Nanobody mutations at the surface of the ribonuclease P protein component

Target, the ribonuclease P protein component: MLPAANRMRRSDEFARTFRRGTRRGTRRLVVHAATTDAGEPPRVGFVVSKAVGGAVVRNRVKRRLRAVLMHRVTDLLPGTLVVVRALPPSANATSAELERDVDGSLTSLGLRAKVVPAR

Starting nanobody: EVQLVESGGGLVQAGGSLRLFCAASGFTVSSYSMAWLRQAPGKRREWVALISRKGKLYYAKSVKDRFTISRDNAKNTVSLQMNSLKPEDTAIYFCAKVEYTPAFPKFSWGQGTQVTVSS

Predicted complex (target, then binder):
């Protein structure tokens, strides 16, 4: 379970992430990212729409994605907002596939520290 | 022109301590979030510690309670005190100015200073 300080709960944070952020995705999921004040811990939210499946399926996908992000949240920079949006193919994905999708998307978004030349 | 010069690295035995220093010029360290990042051989660069503009401190899970970031506004420097060092802490350590944008944080960093922890 994600620590309380890292859980995105406010609807305005979800909206900001979708509206102001950037995104990278796979066929199974899309990772949206935005920034907030650097003085706040990173916050992660999840969106699993009814298109993914029934309630049991949606809860399973959400649980798997939450477990993946629980081990990654300390890798995110402070002041980062992340929303993982599950797409219908995530219903049949293994935890390993979801993990690869999330890791690839976070790397593509530059949300892990990377070399950026000065100036 | 923004410049960051790291110093204080060296060879130290496991369990030992080192203090890294970062001298900044071309900007005021209190006006930005400042971070230490590290890159171990064969690994991607990862953030280690961050001090926000307002002075809040954040640490990666792997170094929490062992490392302390601090800022000296009068000298325009940032420091990283590293205690209880482990071989896993062996890396090139970089000091960075962090600029948050709506999409992603932008880093400016120096050439780095090598820390080697022997068993």
């Amino acid at each position: 379970m994600l620590p309380a300080a890292n859980r995105m709960r406010r609807s305005d944070e979800f909206a900001r992430t979708f509206r102001r952020g950037t995104r990278r995705g796979t066929r199974r999921l899309v990772v949206h990212a935005a920034t907030t004040d650097a003085g706040e811990p990173p916050r992660v939210g999840f969106v699993v729409s009814k298109a993914v499946g029934g309630a049991v399926v949606r809860n399973r996908v959400k649980r798997r994605l939450r477990a993946v992000l629980m081990h990654r949240v300390t890798d995110l920079l402070p002041g980062t907002l992340v929303v993982v949006r599950a797409l219908p193919p995530s219903a049949n994905a293994t935890s390993a596939e979801l993990e690869r999708d999330v890791d690839g998307s976070l790397t593509s978004l530059g949300l892990r520290a990377k070399v950026v030349p000065a100036r | 022109e923004v410049q960051l010069v790291e110093s204080g690295g060296g060879l130290v035995q496991a369990g030992g301590s080192l203090r890294l220093f970062c001298a900044a010029s071309g900007f005021t360290v209190s006006s930005y979030s400042m971070a230490w990042l590290r890159q171990a051989p064969g690994k991607r660069r990862e953030w280690v510690a961050l001090i926000s503009r307002k002075g809040k401190l954040y640490y990666a899970k792997s170094v929490k309670d062992r490392f302390t970031i601090s800022r000296d506004n009068a000298k325009n420097t940032v420091s990283l005190q590293m205690n209880s060092l482990k071989p896993e802490d062996t890396a090139i350590y970089f000091c960075a100015k962090v600029e948050y944008t709506p999409a992603f944080p932008k880093f400016s960093w120096g050439q780095g200073t090598q820390v080697t922890v022997s068993s």

The site centers on the target's Leu77 and Pro78, in a loop, and on Thr35, which leads from a strand into the loop carrying Asp37, Ala38 and Gly39. The binder's CDR3 loop meets target Thr35, Leu77 and Pro78, its CDR2 loop lies by target Gly39, and its framework reaches both the Leu77 loop and the target's C-terminal tail. Numbering is sequential along each chain, with no antibody scheme. None of these nanobodies has been made or assayed, so every structure and outcome is a prediction.

What happens when the starting binder takes p.Phe104Leu in CDR3?

Prediction: The mutation is computed to be favorable, and this design becomes the current lead. Phe104 only grazes target Thr35 and Leu109, whereas Leu104 nestles against target Thr22, Leu109 and Leu111. A branched aliphatic side chain probably fits this largely nonpolar patch better than a rigid ring. Binder Ala103 also gains a backbone hydrogen bond with target Thr35, while binder Tyr58 loses its bond to target Glu40.

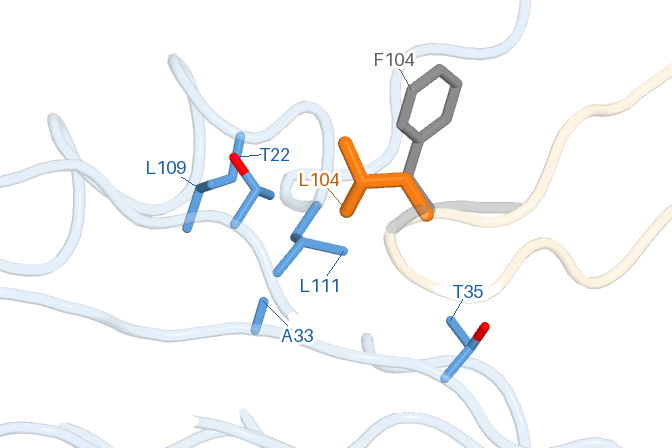
The p.Phe104Leu mutation, with the old side chain gray, the new one orange, and target Thr22, Leu109 and Leu111 among the blue residues. Dashes in these pictures mark polar contacts in a single prediction; the text follows the consensus of the predictions, so the two can differ.

How does p.Ser108Trp, at the end of CDR3, compare with the current lead?

Prediction: It is computed to be unfavorable and is dropped. Neither side chain makes lasting contact with the target, so the large ring adds nothing to the interface. Binder Pro102 loses its backbone hydrogen bond with target Thr35, which may reflect an indirect disturbance of the loop.

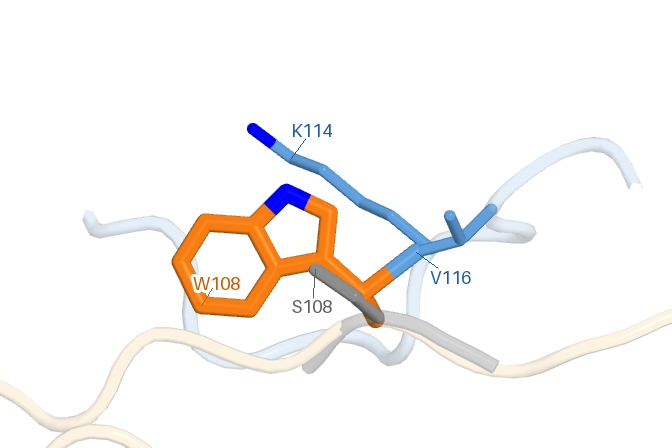
The p.Ser108Trp mutation with target Lys114 and Val116, the old binder overlaid on the new pose.

What does p.Ala103Glu do in CDR3?

Prediction: This trial is computed to be unfavorable, so the binder keeps Ala103. Both residues make the same backbone hydrogen bond with target Thr35, and the contacts do not explain the difference.

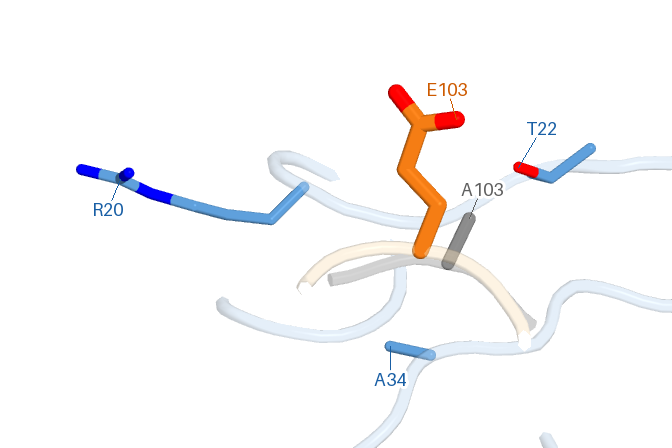
The p.Ala103Glu mutation with target Arg20, Thr22 and Ala34.

What about p.Lys56Thr in CDR2 together with p.Tyr100Ser in CDR3?

Prediction: The pair is computed to be unfavorable, and the current lead stands. Binder residue 56 only brushes target Gly39 either way. Tyr100 rests against target Thr35, Pro78 and Gly79 and hydrogen-bonds to the Pro78 backbone, while Ser100 offers just a bond to the backbone of target Thr36. Binder Pro102 also loses its backbone bond with target Thr35. Losing the ring plausibly outweighs new bonds elsewhere to target Glu40 and Arg119, though neither mutation is tried alone.

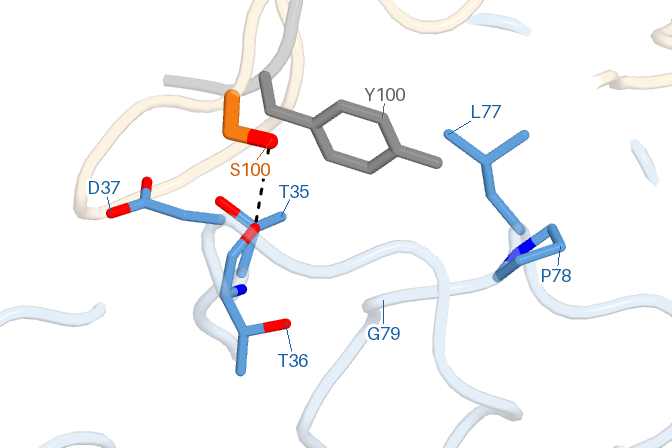
The p.Tyr100Ser mutation with target Thr35, Thr36, Pro78 and Gly79.

How do p.Tyr58Leu in CDR2 and p.Tyr100Trp in CDR3 fare?

Prediction: The combination is computed to be strongly unfavorable and is set aside. In the current lead, both tyrosines touch target Pro78, with Tyr58 hydrogen-bonded to the target backbone at Gly39 and Tyr100 at Pro78. The variant cannot be placed reliably on the target, so its contacts are unknown. Both hydroxyls are gone and tryptophan needs more room, but these are only possible causes.

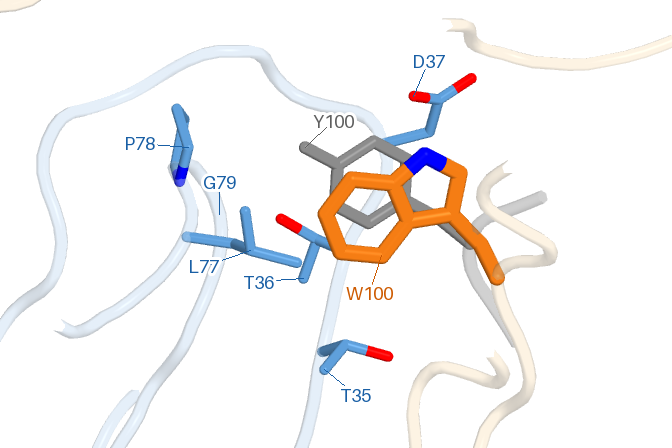
The p.Tyr100Trp mutation with target Thr35, Leu77, Pro78 and Gly79.

What follows from p.Leu50Met in CDR2 with p.Ser108Ile in CDR3?

Prediction: This variant is computed to be unfavorable, and neither mutation is kept. Met50 lies against target Leu77 and Pro78, where Leu50 only skims Pro78, and binder residue 108 still has no stable partner. The added nonpolar contact leaves the result unexplained.

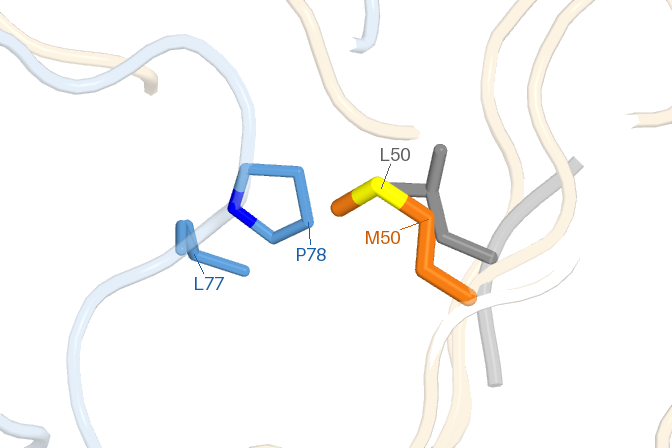
The p.Leu50Met mutation with target Leu77 and Pro78.

What is the effect of p.Phe107His in CDR3?

Prediction: The exchange is computed to be unfavorable, leaving the current lead unchanged. Phe107 leans on target Leu77, while the histidine variant has no trustworthy modelled position. A more polar ring is probably a poorer partner for the target's hydrophobic leucine.

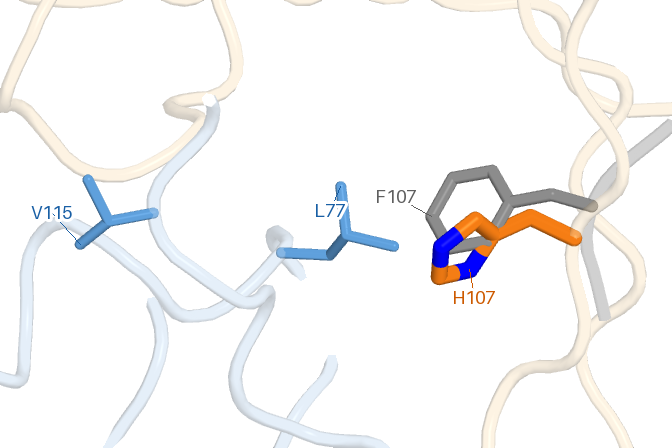
The p.Phe107His mutation with target Leu77 and Val115.

What if p.Tyr58Asn in CDR2 is combined with p.Phe107Leu in CDR3?

Prediction: Together they are computed to be favorable, and both enter the current lead. Asn58 still touches target Pro78 but gives up tyrosine's contact and hydrogen bond with target Gly39. Leu107 preserves the nonpolar contact with target Leu77. Backbone bonding to target Thr35 shifts, with a gain at binder Pro102 and a loss at binder Ala103. Neither mutated position seems to need an aromatic ring, although the benefit cannot be assigned to either one.

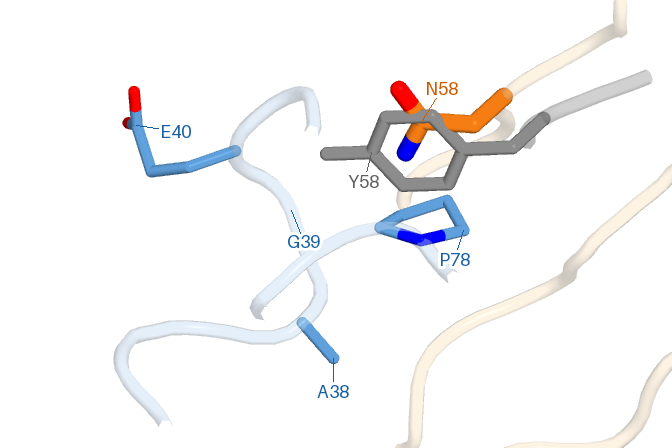
The p.Tyr58Asn mutation with target Gly39, Glu40 and Pro78.

How does the design respond to p.Lys56Arg and p.Asn58Thr, both in CDR2?

Prediction: The result is computed to be unfavorable, so the binder retains Lys56 and Asn58. Arg56 meets target Gly39 and Thr58 meets target Pro78, just as their predecessors do, and framework Gln39 gains contact with target Val116. Nothing in these contacts accounts for the decline.

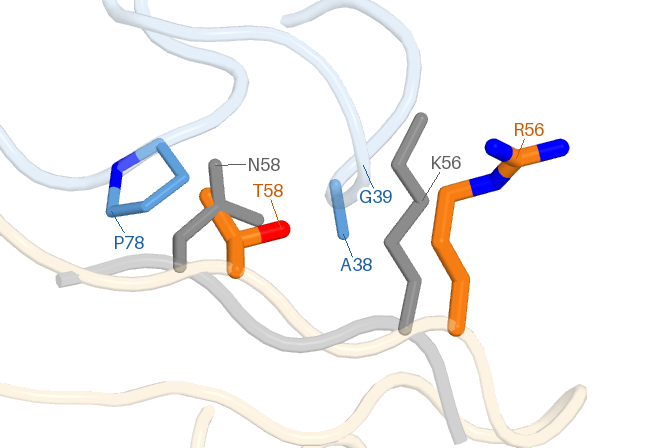
The p.Asn58Thr and p.Lys56Arg mutations with target Ala38, Gly39 and Pro78.

What comes of p.Ala103Gln with p.Ser108Ile, both in CDR3?

Prediction: This pair is computed to be favorable and is carried into the current lead. Ala103 touches only target Thr22. Gln103 lies along target Gly21 and Thr22, hydrogen-bonds to the backbone of target Arg20, and pairs its own backbone with that of target Ala34. A long, neutral amide seems well suited to reaching exposed backbone. Ile108, like serine, makes no persistent contact, and binder Gln39 picks up target Val116. The contacts point toward Gln103, but the trial does not isolate it.

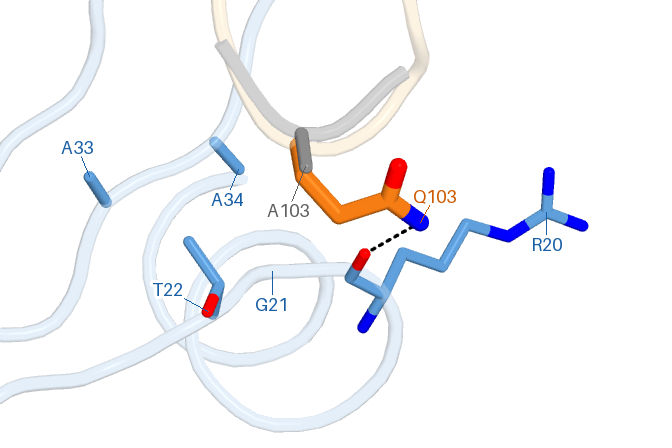
The p.Ala103Gln mutation with target Arg20, Gly21, Thr22 and Ala34.

Where do p.Lys56His in CDR2 and p.Thr101Gln in CDR3 take the design?

Prediction: They are computed to be strongly unfavorable and are discarded. His56 stays against target Gly39 but lacks lysine's hydrogen bond to its backbone. Gln101 keeps threonine's backbone bond to target Thr35, while binder Gln103 loses its bond to target Arg20. The missing bonds may contribute, though each mutation's share is unknown.

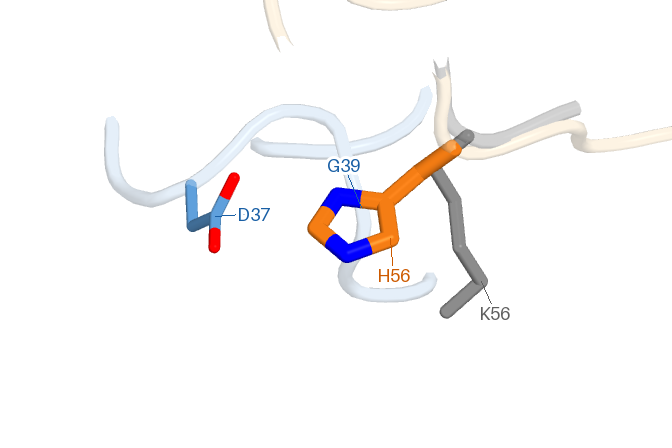
The p.Lys56His mutation with target Asp37 and Gly39.

What do the adjacent CDR3 mutations p.Pro102Ser and p.Gln103Ile do?

Prediction: Their joint effect is computed to be unfavorable, and the current lead holds. Pro102 hydrogen-bonds through its backbone to target Thr35, which Ser102 scarcely reaches. Ile103 still covers target Gly21 and Thr22, but its backbone partner moves from target Ala34 to Thr35, and the bond to target Arg20 disappears. Proline's rigidity and glutamine's amide may be worth more than the gains elsewhere, at target Ala33, Gly39 and Leu109.

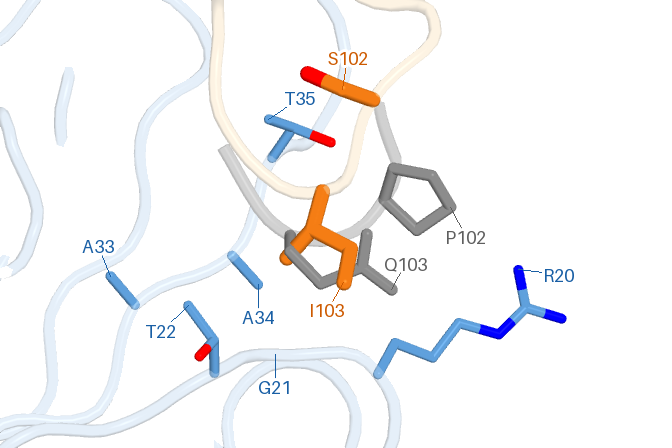
The p.Gln103Ile and p.Pro102Ser mutations with target Arg20, Thr22, Ala34 and Thr35.

How about p.Gln103Tyr with p.Leu107Val in CDR3?

Prediction: This trial is computed to be unfavorable by a wide margin and is not retained. Tyr103 rests against target Arg20 without glutamine's hydrogen bond, and its backbone pairs with target Thr35 instead of Ala34. The shorter Val107 nearly loses target Leu77. Binder Leu104 gains contacts, but binder Pro102 loses its backbone pairing with target Thr35. A poorer fit at either mutated position could be responsible.

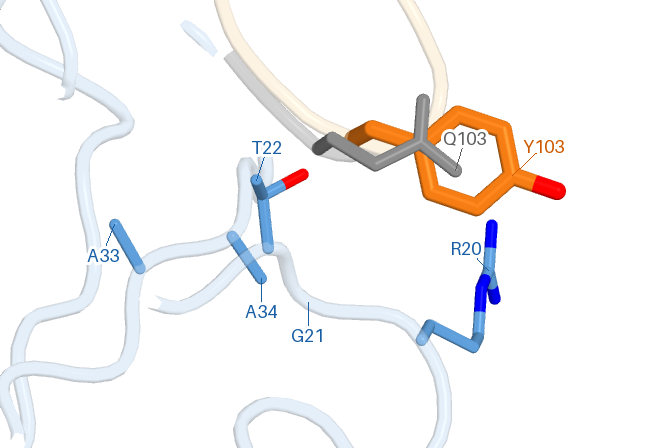
The p.Gln103Tyr mutation with target Arg20, Gly21, Thr22 and Ala34.

What happens with p.Thr101Tyr and p.Pro102Tyr in CDR3?

Prediction: The double mutation is computed to be strongly unfavorable, so the current lead stays. Both positions keep their backbone bonds to target Thr35, and Tyr102 adds contact with target Arg20. Farther away, binder Pro41 parts from target Ala118, and binder Gly42 loses its backbone bond with target Val116. The bulky rings may shift how the framework sits against the target's tail.

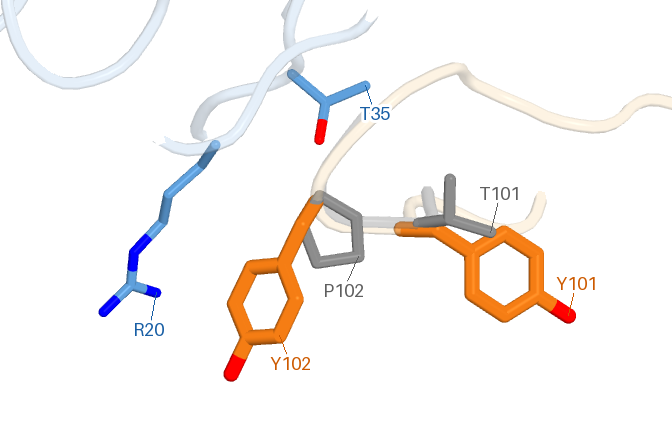
The p.Pro102Tyr and p.Thr101Tyr mutations with target Arg20 and Thr35.

What does p.Ser52Glu do in CDR2?

Prediction: It is computed to be strongly unfavorable and is left out. Ser52 lightly touches target Ala38. Glu52 presses against that residue and hydrogen-bonds to the backbone of target Gly39, but brings its negative charge close to target Asp37. Repulsion is a likely cause, perhaps compounded by lost framework contacts with target Thr74, Ala113 and Ala118, despite some gains in CDR3.

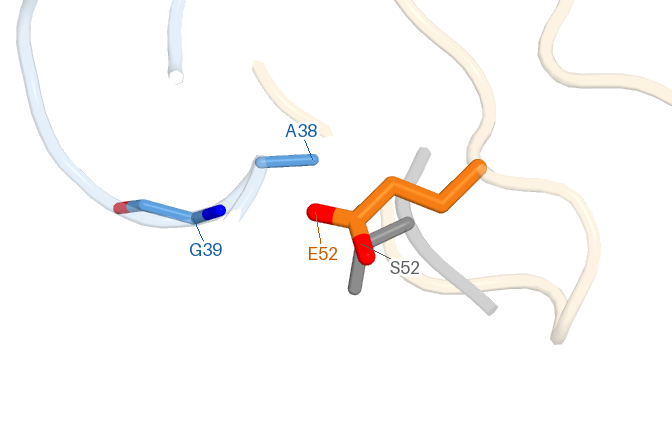
The p.Ser52Glu mutation with target Ala38 and Gly39.

How do p.Tyr100Leu and p.Leu104Gln in CDR3 compare with the current lead?

Prediction: The pair is computed to be highly unfavorable and is not adopted. Tyr100 spans target Thr35, Ala38, Pro78 and Gly79 and bonds to the Pro78 backbone, while Leu104 sits against target Thr22 and Leu111. No dependable arrangement emerges for the variant. Removing the tyrosine while putting a polar amide at a largely nonpolar patch plausibly undermines both anchors.

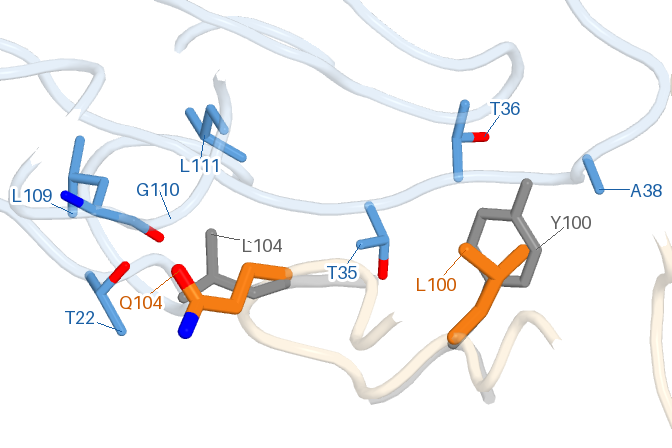
The p.Tyr100Leu and p.Leu104Gln mutations with target Thr22, Thr35, Ala38 and Leu111.

The best design overall carries p.Tyr58Asn, p.Ala103Gln, p.Phe104Leu, p.Phe107Leu and p.Ser108Ile. It is computed to be far more favorable than the start, and its interface is modelled with confidence.

Its sequence: EVQLVESGGGLVQAGGSLRLFCAASGFTVSSYSMAWLRQAPGKRREWVALISRKGKLNYAKSVKDRFTISRDNAKNTVSLQMNSLKPEDTAIYFCAKVEYTPQLPKLIWGQGTQVTVSS

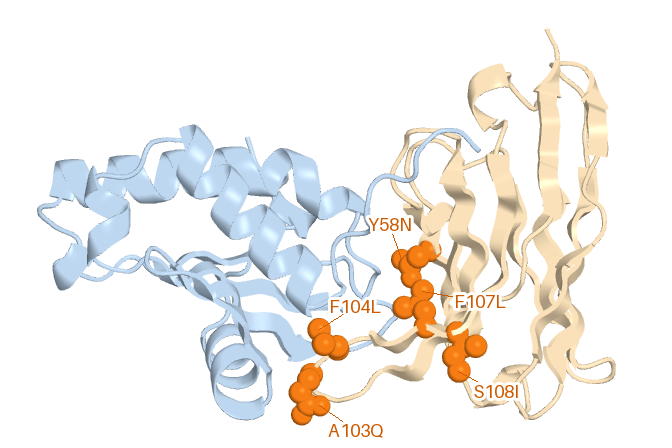
The whole final complex, with the target pale blue, the binder pale orange and the side chains that differ from the start as orange spheres.

What does this target want from a binder?

The predictions favor a CDR3 whose backbone, at Thr101 and Pro102, hydrogen-bonds to target Thr35, with Tyr100 bridging that residue and target Pro78. They favor a neutral amide at binder position 103 to reach the backbone of target Arg20, and medium-sized hydrophobic side chains at 104 and 107 to meet target Leu111 and Leu77, respectively. Of the retained mutations, only p.Phe104Leu is tried alone, so the other preferences are less certain. Outside CDR3, binder Lys56 bonds to target Gly39, binder Trp47 and Asn58 cover target Pro78, and framework residues Gln39, Pro41, Gly42 and Arg44 hold the target's tail.

The predictions disfavor glutamate at binder position 52, near target Asp37, or at binder position 103, as well as histidine at 107 and tryptophan at 108. Paired mutations also argue against replacing the binder's Lys56, Tyr100, Thr101 or Pro102. Added contact alone is a poor guide, since several variants touch new target residues and are still computed to be unfavorable.